The binder covered a surface on the DUF1488 domain-containing protein from Paraburkholderia where a helix lay beside β-strands and a short loop. Aromatic and aliphatic side chains made up much of this patch, with an arginine and an aspartate at either end of the covered stretch of helix.

Target sequence: MKDHIVGRYRGYIIEACLEPRTIRFSDGVAPRYRITWWLRTRTSKQKVVGQFADPFLYDSESIALTCVDRRARAFIDAMLADGIDHTTSGLFP

Starting antibody Fv: VH: QVQLVQSGAEVKKPGSSVKVSCKASGYTSTIWIISWVRQAPGQGLEWMGRIFSVFDEANYAQKFQGRVTITADKSTSTAYMELSSLRSEDTAVYYCARQLSYFFTPGVLGYWGQGTTVTVSS VL: QSVLTQPPSASGTPGQRVTISCSGSSSNFGRLNINWYQQLPGTAPKLLIYDNNKRPRGVPDRFSGSKSGTSASLAISGLQSEDEADYYCAAKGFGSVVYVFGGGIKLTVL

This is the structural model for those sequences.
Amino acid sequence: MKDHIVGRYRGYIIEACLEPRTIRFSDGVAPRYRITWWLRTRTSKQKVVGQFADPFLYDSESIALTCVDRRARAFIDAMLADGIDHTTSGLFP
Amino acid sequence: QVQLVQSGAEVKKPGSSVKVSCKASGYTSTIWIISWVRQAPGQGLEWMGRIFSVFDEANYAQKFQGRVTITADKSTSTAYMELSSLRSEDTAVYYCARQLSYFFTPGVLGYWGQGTTVTVSS
Amino acid sequence: QSVLTQPPSASGTPGQRVTISCSGSSSNFGRLNINWYQQLPGTAPKLLIYDNNKRPRGVPDRFSGSKSGTSASLAISGLQSEDEADYYCAAKGFGSVVYVFGGGIKLTVL
Repeated sequence: MKDHIVGRYRGYIIEACLEPRTIRFSDGVAPRYRITWWLRTRTSKQKVVGQFADPFLYDSESIALTCVDRRARAFIDAMLADGIDHTTSGLFP
Repeated sequence: QVQLVQSGAEVKKPGSSVKVSCKASGYTSTIWIISWVRQAPGQGLEWMGRIFSVFDEANYAQKFQGRVTITADKSTSTAYMELSSLRSEDTAVYYCARQLSYFFTPGVLGYWGQGTTVTVSS
Repeated sequence: QSVLTQPPSASGTPGQRVTISCSGSSSNFGRLNINWYQQLPGTAPKLLIYDNNKRPRGVPDRFSGSKSGTSASLAISGLQSEDEADYYCAAKGFGSVVYVFGGGIKLTVL
């Protein structure tokens, strides 16, 4: 279980942690992936901005990271539309 | 301050459905996670499910899967819980609870509605 | 069935320190963040402690939380009659969005 940098978007760093889960099928076993993801800012006072566990297991690491990237971007867009922005605290016009 | 105001008490017959509302006021964010928790008379708290507004994504406890539907209306900051095929053991107080802030883990239920009593009797 | 186990009741006398326990099975308990809720008779639950040991604004510092091994504790010092309530530990399930309450413990102040 290691942290991944998934991407950067609108001043945020999207990070994730993948945990493989072995799932039994009728004819064998295969890994699935649980994912937790969070946002950071680039400041020296970086805080984790939210932490999310997706409600399903992914078929592969690449699918998981791709889905997290899209979901995190949607969350960042919603947060910024509400006027909430952790990247500009203490900066100014 | 966030306040959660729930719809009023309901008396229902077995086999019917009930839909309880939970309106957030006092703080206007489009980002929220609302859980529904029930408590039968003299019993403990039982988590039923939750909805995440950003993704319109509901998830349910296995016990209620197939009978509960949780939805949201983001324009009015209102969540709904509908429980179908009611039985007498569904008699309980139903609470909505909102996670503390938009920093969403580890599932801290910081704000609670006043509760809605649902009585199922013939 | 609850992942979190609490004794059904506890008691204390005014002014004493009482410790209320919550236990989980397996190695995954160490990765949980335990929250505590107080429910006074006839009222909605109220968040008392979050993330094992943090107090929200407005909660007196005589309430404290801790976690060690497979057990979490809520300590109430200077016990008062108004502390008579049900106390629930709770956590988000391992790697899921599912929330779990303990069975609750009825604290009686004698």

Antibody residues are marked HC for the heavy chain or LC for the light chain, and unmarked residues belong to the target. Numbering is sequential along each chain. All structures and binding effects were computed, and none was measured.

At the start, HC S29 and HC T30 hydrogen-bonded to D82, HC E57 paired with R71, and HC N59 and LC V97 rested against P55. Nonpolar side chains from all three heavy-chain CDRs covered the helix and strands. Each design was compared with its parent, the best sequence up to that point.

## Design 1: HC 31 and 57

HC I31M with HC E57V came out far behind the starting design in the prediction. HC I31 had lain against F75, A78 and M79 on the helix, while HC E57 had touched P55 and formed a salt bridge with R71. The variant could not be placed reliably. Valine cannot preserve an ion pair, which suggested one cause, but the two effects were not separated.

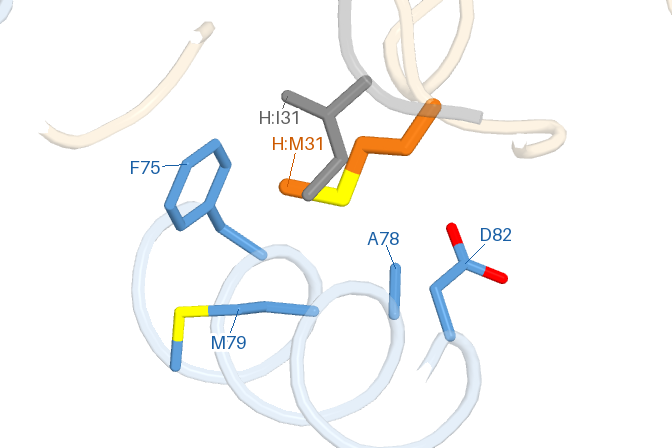
HC I31M near F75, A78, M79 and D82, with the old side chain gray, the new one orange and target residues blue. The close-ups each come from a single predicted structure, whose polar contacts are dashed; only those that persist from model to model count as bonds in the text.

## Design 2: HC 31

HC I31Y alone was predicted to be severely damaging. No dependable binding mode emerged to show what became of the contacts with F75, A78 and M79. A plausible reading was that this nonpolar helical face accommodated compact isoleucine more readily than a long ring with a polar tip.

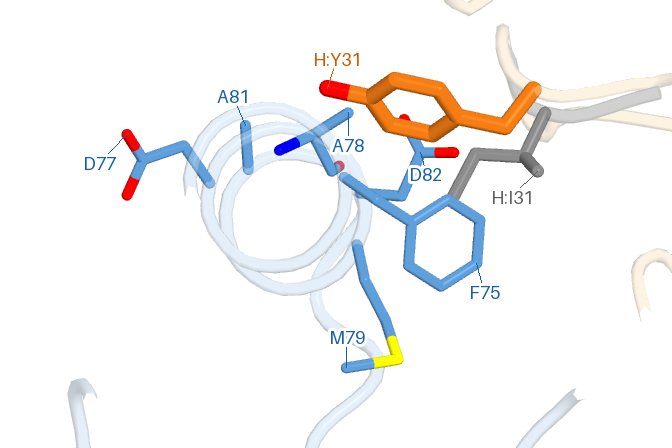
HC I31Y overlaid on the parent's pose, near F75, A78, M79 and D82.

## Design 3: HC 27 and 102

The pair HC Y27L and HC Y102L was predicted to be tolerated, with no real gain, so the parent stayed. Neither residue at HC 27 engaged the target consistently. HC Y102 had grazed F75, I84 and H86, whereas leucine grazed G50 and F52. Neighbouring HC F103 gained a main-chain hydrogen bond with G50 and contact with M79 and I84, yet these additions brought no predicted advantage.

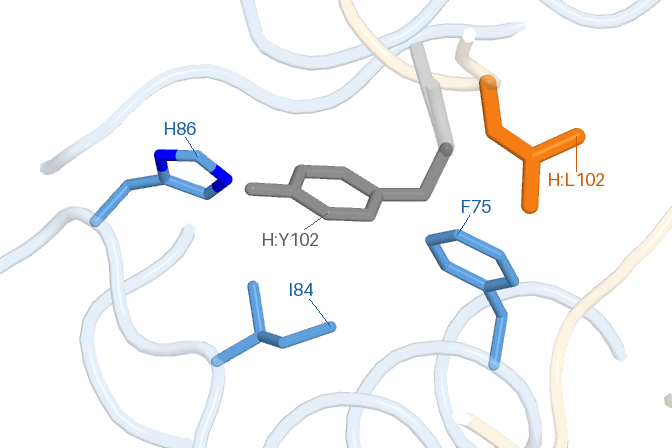
HC Y102L with target F75, I84 and H86.

## Design 4: HC 55

HC F55W was predicted to stabilize the complex, and this design became the parent. Phenylalanine at this CDR-H2 position had contacted W37 and R71. Tryptophan kept both, reached target F52 and F75, and hydrogen-bonded to the backbone of R71. The indole probably suited the site because it offered a broader face between strand and helix, along with an NH donor that phenylalanine lacks.

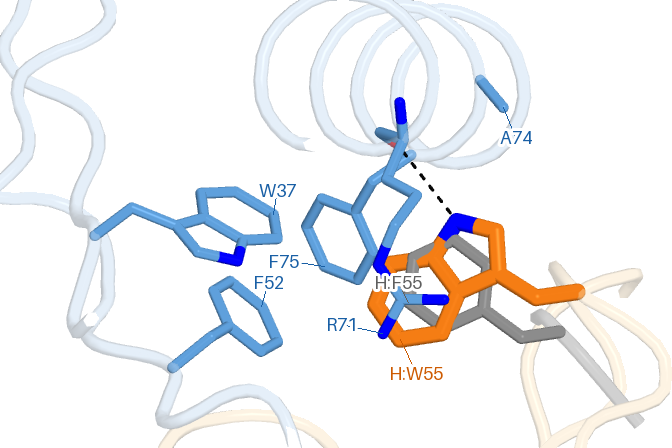
HC F55W among target W37, F52, R71, A74 and F75.

## Design 5: HC 30 and 55

Combining HC T30N with HC W55Y put the design far behind in the prediction. HC T30 had held D82 through backbone and side-chain hydrogen bonds, and HC W55 had bridged strand and helix. The new contacts remained uncertain. Both replacements can form hydrogen bonds, but they present their polar groups differently, and either may have missed its partner.

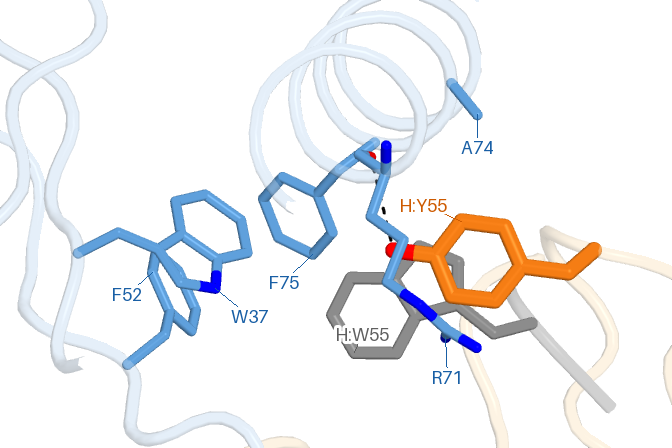
HC W55Y beside target W37, F52, R71 and F75.

## Design 6: HC 31 and 104

HC I31M together with HC F104H was predicted to destabilize the complex. Methionine retained isoleucine's contacts with F75, A78 and M79. HC F104 had no persistent partner in this parent, nor did histidine, while HC F103 gained contact with I84. The contacts did not explain the setback, although they showed that methionine could occupy the helical site.

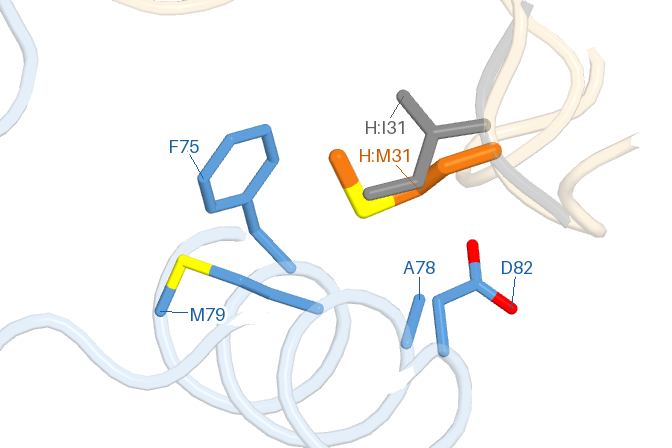
HC I31M alongside F75, A78, M79 and D82.

## Design 7: HC 57

On its own, HC E57A was predicted to destabilize the complex greatly. The glutamate had lain against P55 and F56 while pairing with R71, and with alanine the antibody had no well-defined placement. Losing the carboxylate, perhaps along with the packing against the loop, was the likely cause. This also made HC E57V a credible contributor to the result of design 1.

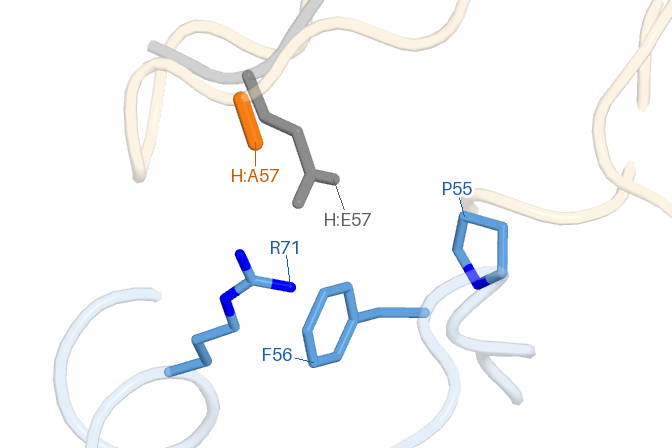
HC E57A with P55, F56 and R71.

## Design 8: HC 31 and 55

Two leucine substitutions, HC I31L and HC W55L, came out far behind in the prediction. No trustworthy arrangement replaced the parent's contacts along the helix and at W37. Leucine keeps both sites nonpolar, but it moves the branch point at HC 31 and removes the ring and donor at HC 55. Hydrophobicity alone therefore seemed insufficient at one or both positions.

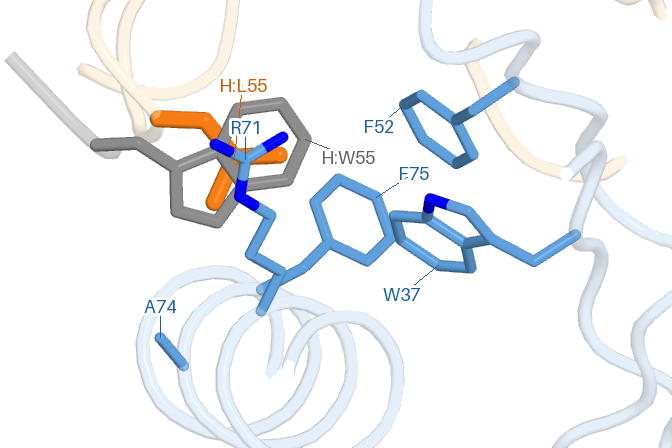
HC W55L near target W37, F52, R71 and F75.

## Design 9: HC 102 and LC 95

HC Y102V with LC G95D was predicted to be advantageous, and both were carried forward. Valine in CDR-H3 preserved tyrosine's contact with F75. In CDR-L3, where glycine had only brushed A53, aspartate formed salt bridges with R21 and R34, also lying against R34 and bonding to it through the backbone.

HC F103 gained a main-chain hydrogen bond with Q51 but left V49, and HC F52 lost contact with target F52. Matching an acid to the arginines was an attractive explanation, although neither substitution was tested alone.

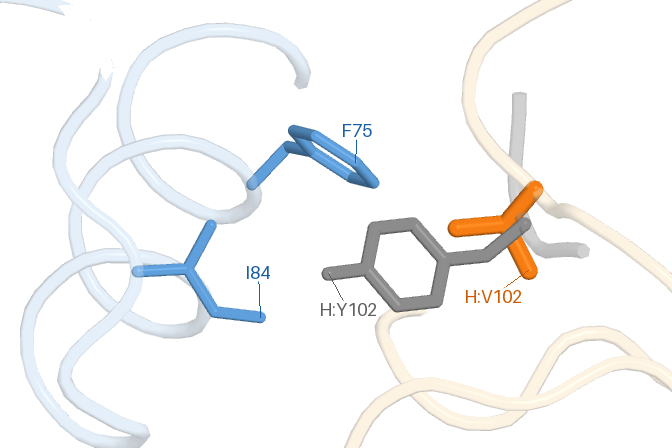
HC Y102V beside F75 and I84.

## Design 10: HC 52, 55, 103 and 104

The set HC F52I, HC W55F, HC F103S and HC F104I was predicted to be highly damaging. In the parent, HC F52, HC W55 and HC F103 had all met F75, while HC F104 covered V48, V49 and G50. The variant's geometry was unresolved. Shrinking so many aromatic side chains may have thinned the packing, and phenylalanine could not supply the indole's bond to R71.

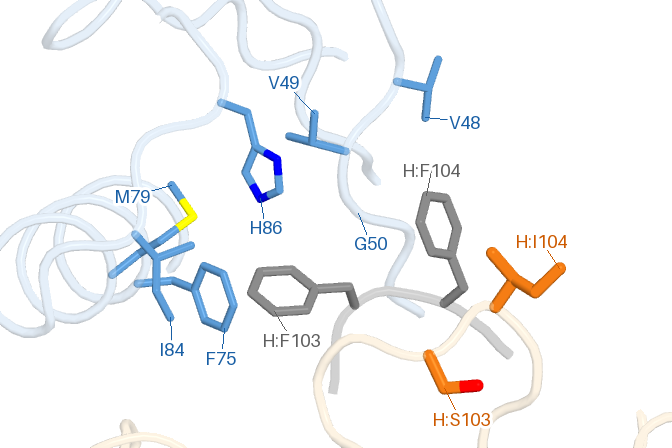
HC F103S and HC F104I overlaid on the parent's pose, near V48, V49, G50, F75 and M79.

## Design 11: HC 103 and 104

Taken by themselves, HC F103S and HC F104I came out about level with the parent in the prediction and were not adopted. Serine gave up the packing against G50, F75 and M79. Isoleucine, however, settled along Q51, F52 and A53 and took over the main-chain bond to Q51 from HC 103. This rearrangement may have compensated for the lost ring. The comparison implicated the CDR-H2 substitutions in design 10, without distinguishing between them.

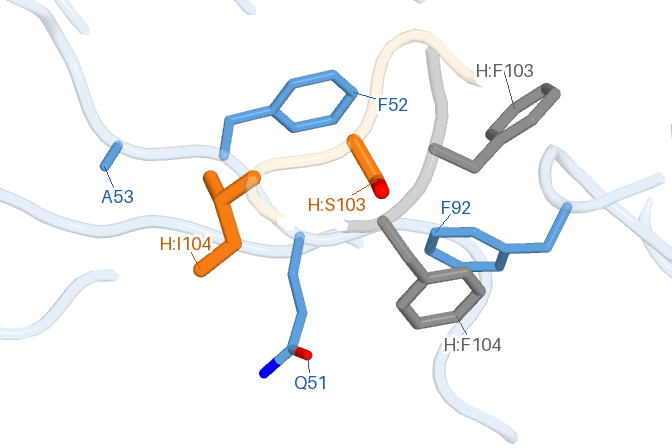
HC F103S and HC F104I near target Q51, F52, A53 and F92, with the parent overlaid on the new pose.

## Design 12: HC 29, 54, 103 and LC 95

A large destabilization was predicted for HC S29H, HC V54M, HC F103T and LC D95Q together. Histidine touched D82 and I84 but lacked serine's hydrogen bond to D82. Methionine added contact with A78, and threonine bonded to G50 and H86. Glutamine met D3 and W38 in place of the two arginines.

The antibody shifted, gaining some contacts elsewhere but losing the bond from HC W55 to the R71 backbone. The new interactions apparently did not repay the loss of the old ones.

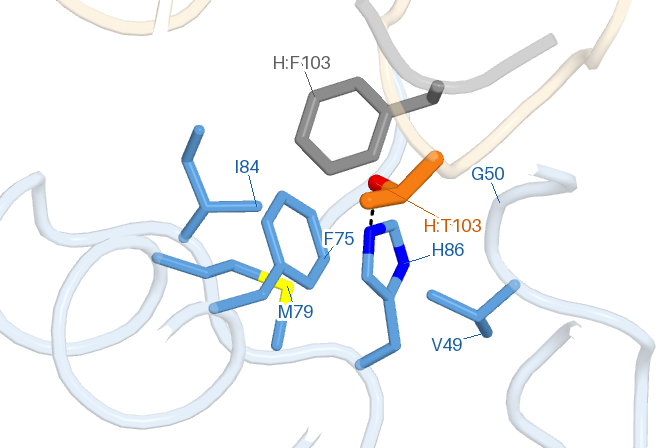
HC F103T among V49, G50, F75, M79 and H86.

## Design 13: HC 31, 52, 102 and 103

With HC I31E, HC F52W, HC V102S and HC F103S, the design fell far behind in the prediction. Every replaced residue had touched F75, and no reliable complex was obtained. A charge and two small polar groups probably suited this nonpolar region poorly, and the larger ring at HC 52 may have crowded it. No single substitution could be blamed.

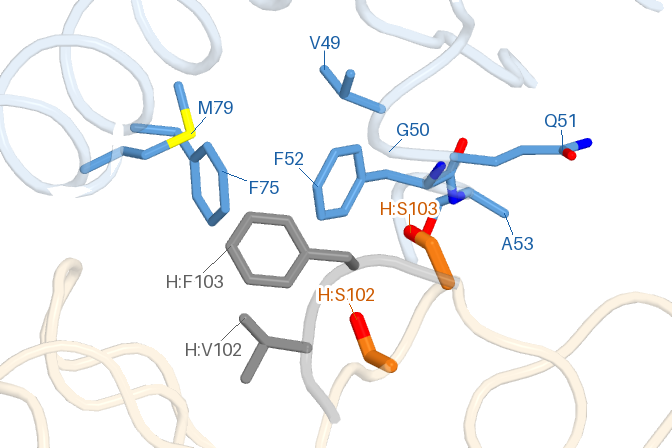
HC F103S and HC V102S overlaid on the parent's pose, near target V49 through A53, F75 and M79.

## Design 14: HC 55

HC W55D was predicted to do severe damage. Tryptophan had contacted W37, R71 and F75, whereas the aspartate variant could not be positioned with confidence. Although an arginine lay nearby, aspartate offered neither a broad nonpolar face nor a donor for its backbone carbonyl. The site appeared to reward aromatic packing more than an additional negative charge.

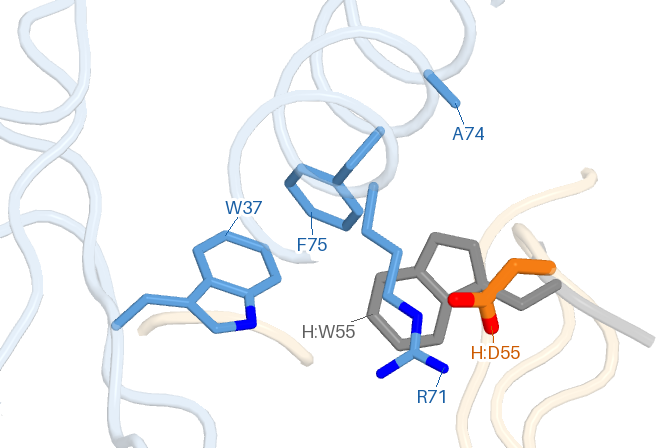
HC W55D with W37, R71, A74 and F75.

## Design 15: HC 59, 102, 103 and LC 95

The prediction placed the combination of HC N59D, HC V102L, HC F103H and LC D95N far behind the parent. The original residues had engaged P55, F75, the strand around G50, and R21 and R34, but their replacements' contacts could not be established. Despite modest changes in size, the design added a charge beside P55 and removed one beside the arginines. Either could have been costly, as could the more polar ring at HC 103.

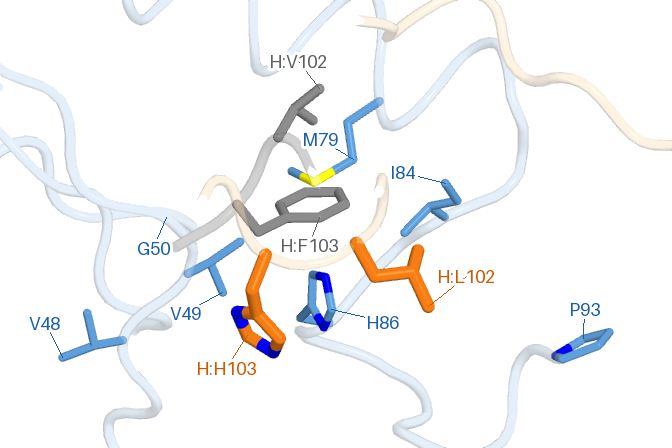
HC F103H and HC V102L near V48, V49, G50, M79, I84 and H86.

## Design 16: HC 108 and LC 94

HC V108G and LC F94G came out ahead in the prediction and defined the next parent. Neither original side chain had made lasting contact with the target, and of the glycines only LC G94 skimmed A53. Elsewhere, HC F52 and HC W55 regained target F52, although HC W55 left F75. HC F103 recovered V49 while losing M79 and its bond to Q51. Glycine may have let the loops settle differently, but this mixed exchange gave no clear explanation.

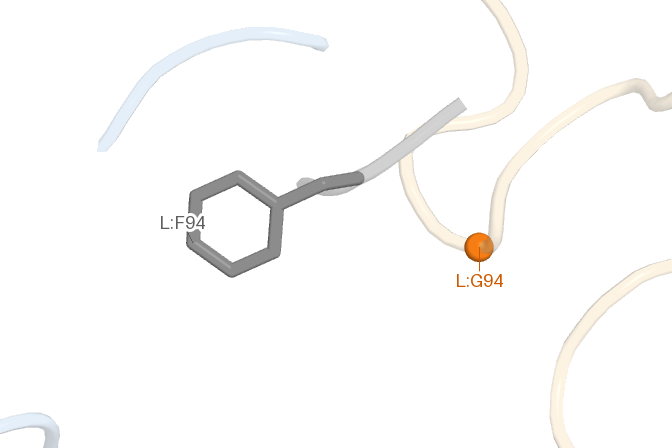
LC F94G with the parent overlaid on the new pose and no target residue near enough to be drawn.

## Design 17: HC 57 and LC 94

Introducing arginines through HC E57R and LC G94R was predicted to be strongly destabilizing. HC 57 lost its contact with F56 and its salt bridge, instead placing a positive charge close to R71. LC R94 found no regular partner. Repulsion from R71 was a likely contributor, consistent with the poor predictions for the other designs that removed the glutamate.

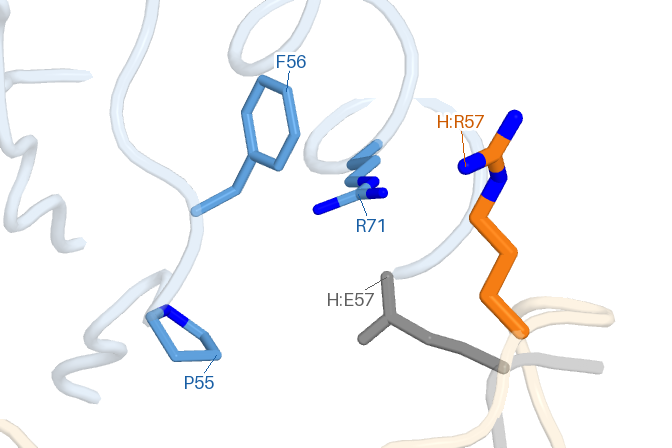
HC E57R beside P55, F56 and R71.

## Design 18: HC 103, 104 and LC 30, 96

HC F103Y, HC F104I, LC G30A and LC S96T were jointly predicted to stabilize the complex, and all were kept. Tyrosine preserved the contacts with target V49, G50, F52 and F75. Isoleucine retained the main-chain bond to Q51 that HC F104 made in this parent, and added packing against target Q51, F52 and A53. LC A30 had no steady contact, while LC T96 came lightly against R34 and A53. A closer fit along the strand may have helped, though the gain belonged to the whole set.

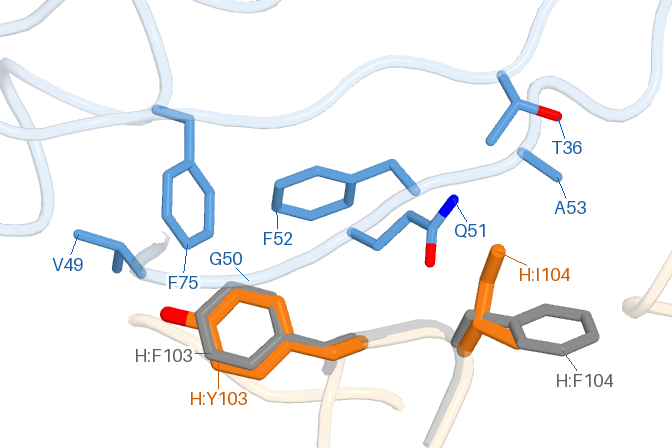
HC F103Y and HC F104I with target T36, V49 through A53, and F75.

## What the predictions favored

Design 18 was the best of the series. It came out far ahead of the start in the prediction, with a confidently modelled interface. It carried HC F55W, HC Y102V, HC F103Y, HC F104I and HC V108G, together with LC G30A, LC F94G, LC G95D and LC S96T.

Final sequence: VH: QVQLVQSGAEVKKPGSSVKVSCKASGYTSTIWIISWVRQAPGQGLEWMGRIFSVWDEANYAQKFQGRVTITADKSTSTAYMELSSLRSEDTAVYYCARQLSVYITPGGLGYWGQGTTVTVSS VL: QSVLTQPPSASGTPGQRVTISCSGSSSNFARLNINWYQQLPGTAPKLLIYDNNKRPRGVPDRFSGSKSGTSASLAISGLQSEDEADYYCAAKGGDTVVYVFGGGIKLTVL

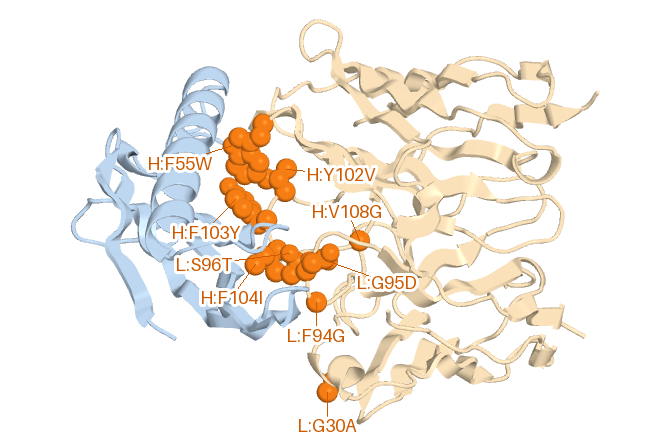
The whole final complex, with the target pale blue, the binder pale orange and side chains that differ from the start as orange spheres.

The predictions favored nonpolar packing around target F75 and F52, flanked by polar anchors. Single substitutions gave the clearest preferences: isoleucine at HC 31 against the helix, tryptophan at HC 55 against W37 and the R71 backbone, and glutamate at HC 57 opposite the charge of R71. The modelled interface also retained small hydroxyl residues at HC 29 and 30 for D82, phenylalanine at HC 52, and valines at HC 54, HC 102 and LC 97.

Evidence elsewhere came from combinations. CDR-H3 was more adaptable, with the best prediction pairing an aromatic residue at HC 103 with isoleucine at HC 104, whose backbone bonded to Q51. Glycines at HC 108 and LC 94 accompanied a gain, as did aspartate at LC 95, although its salt bridges were not among the final model's steady contacts. The predictions argued against tyrosine at HC 31, a small or acidic residue at HC 55, a neutral or positive one at HC 57, and the removal of several nonpolar contacts around F75 at once.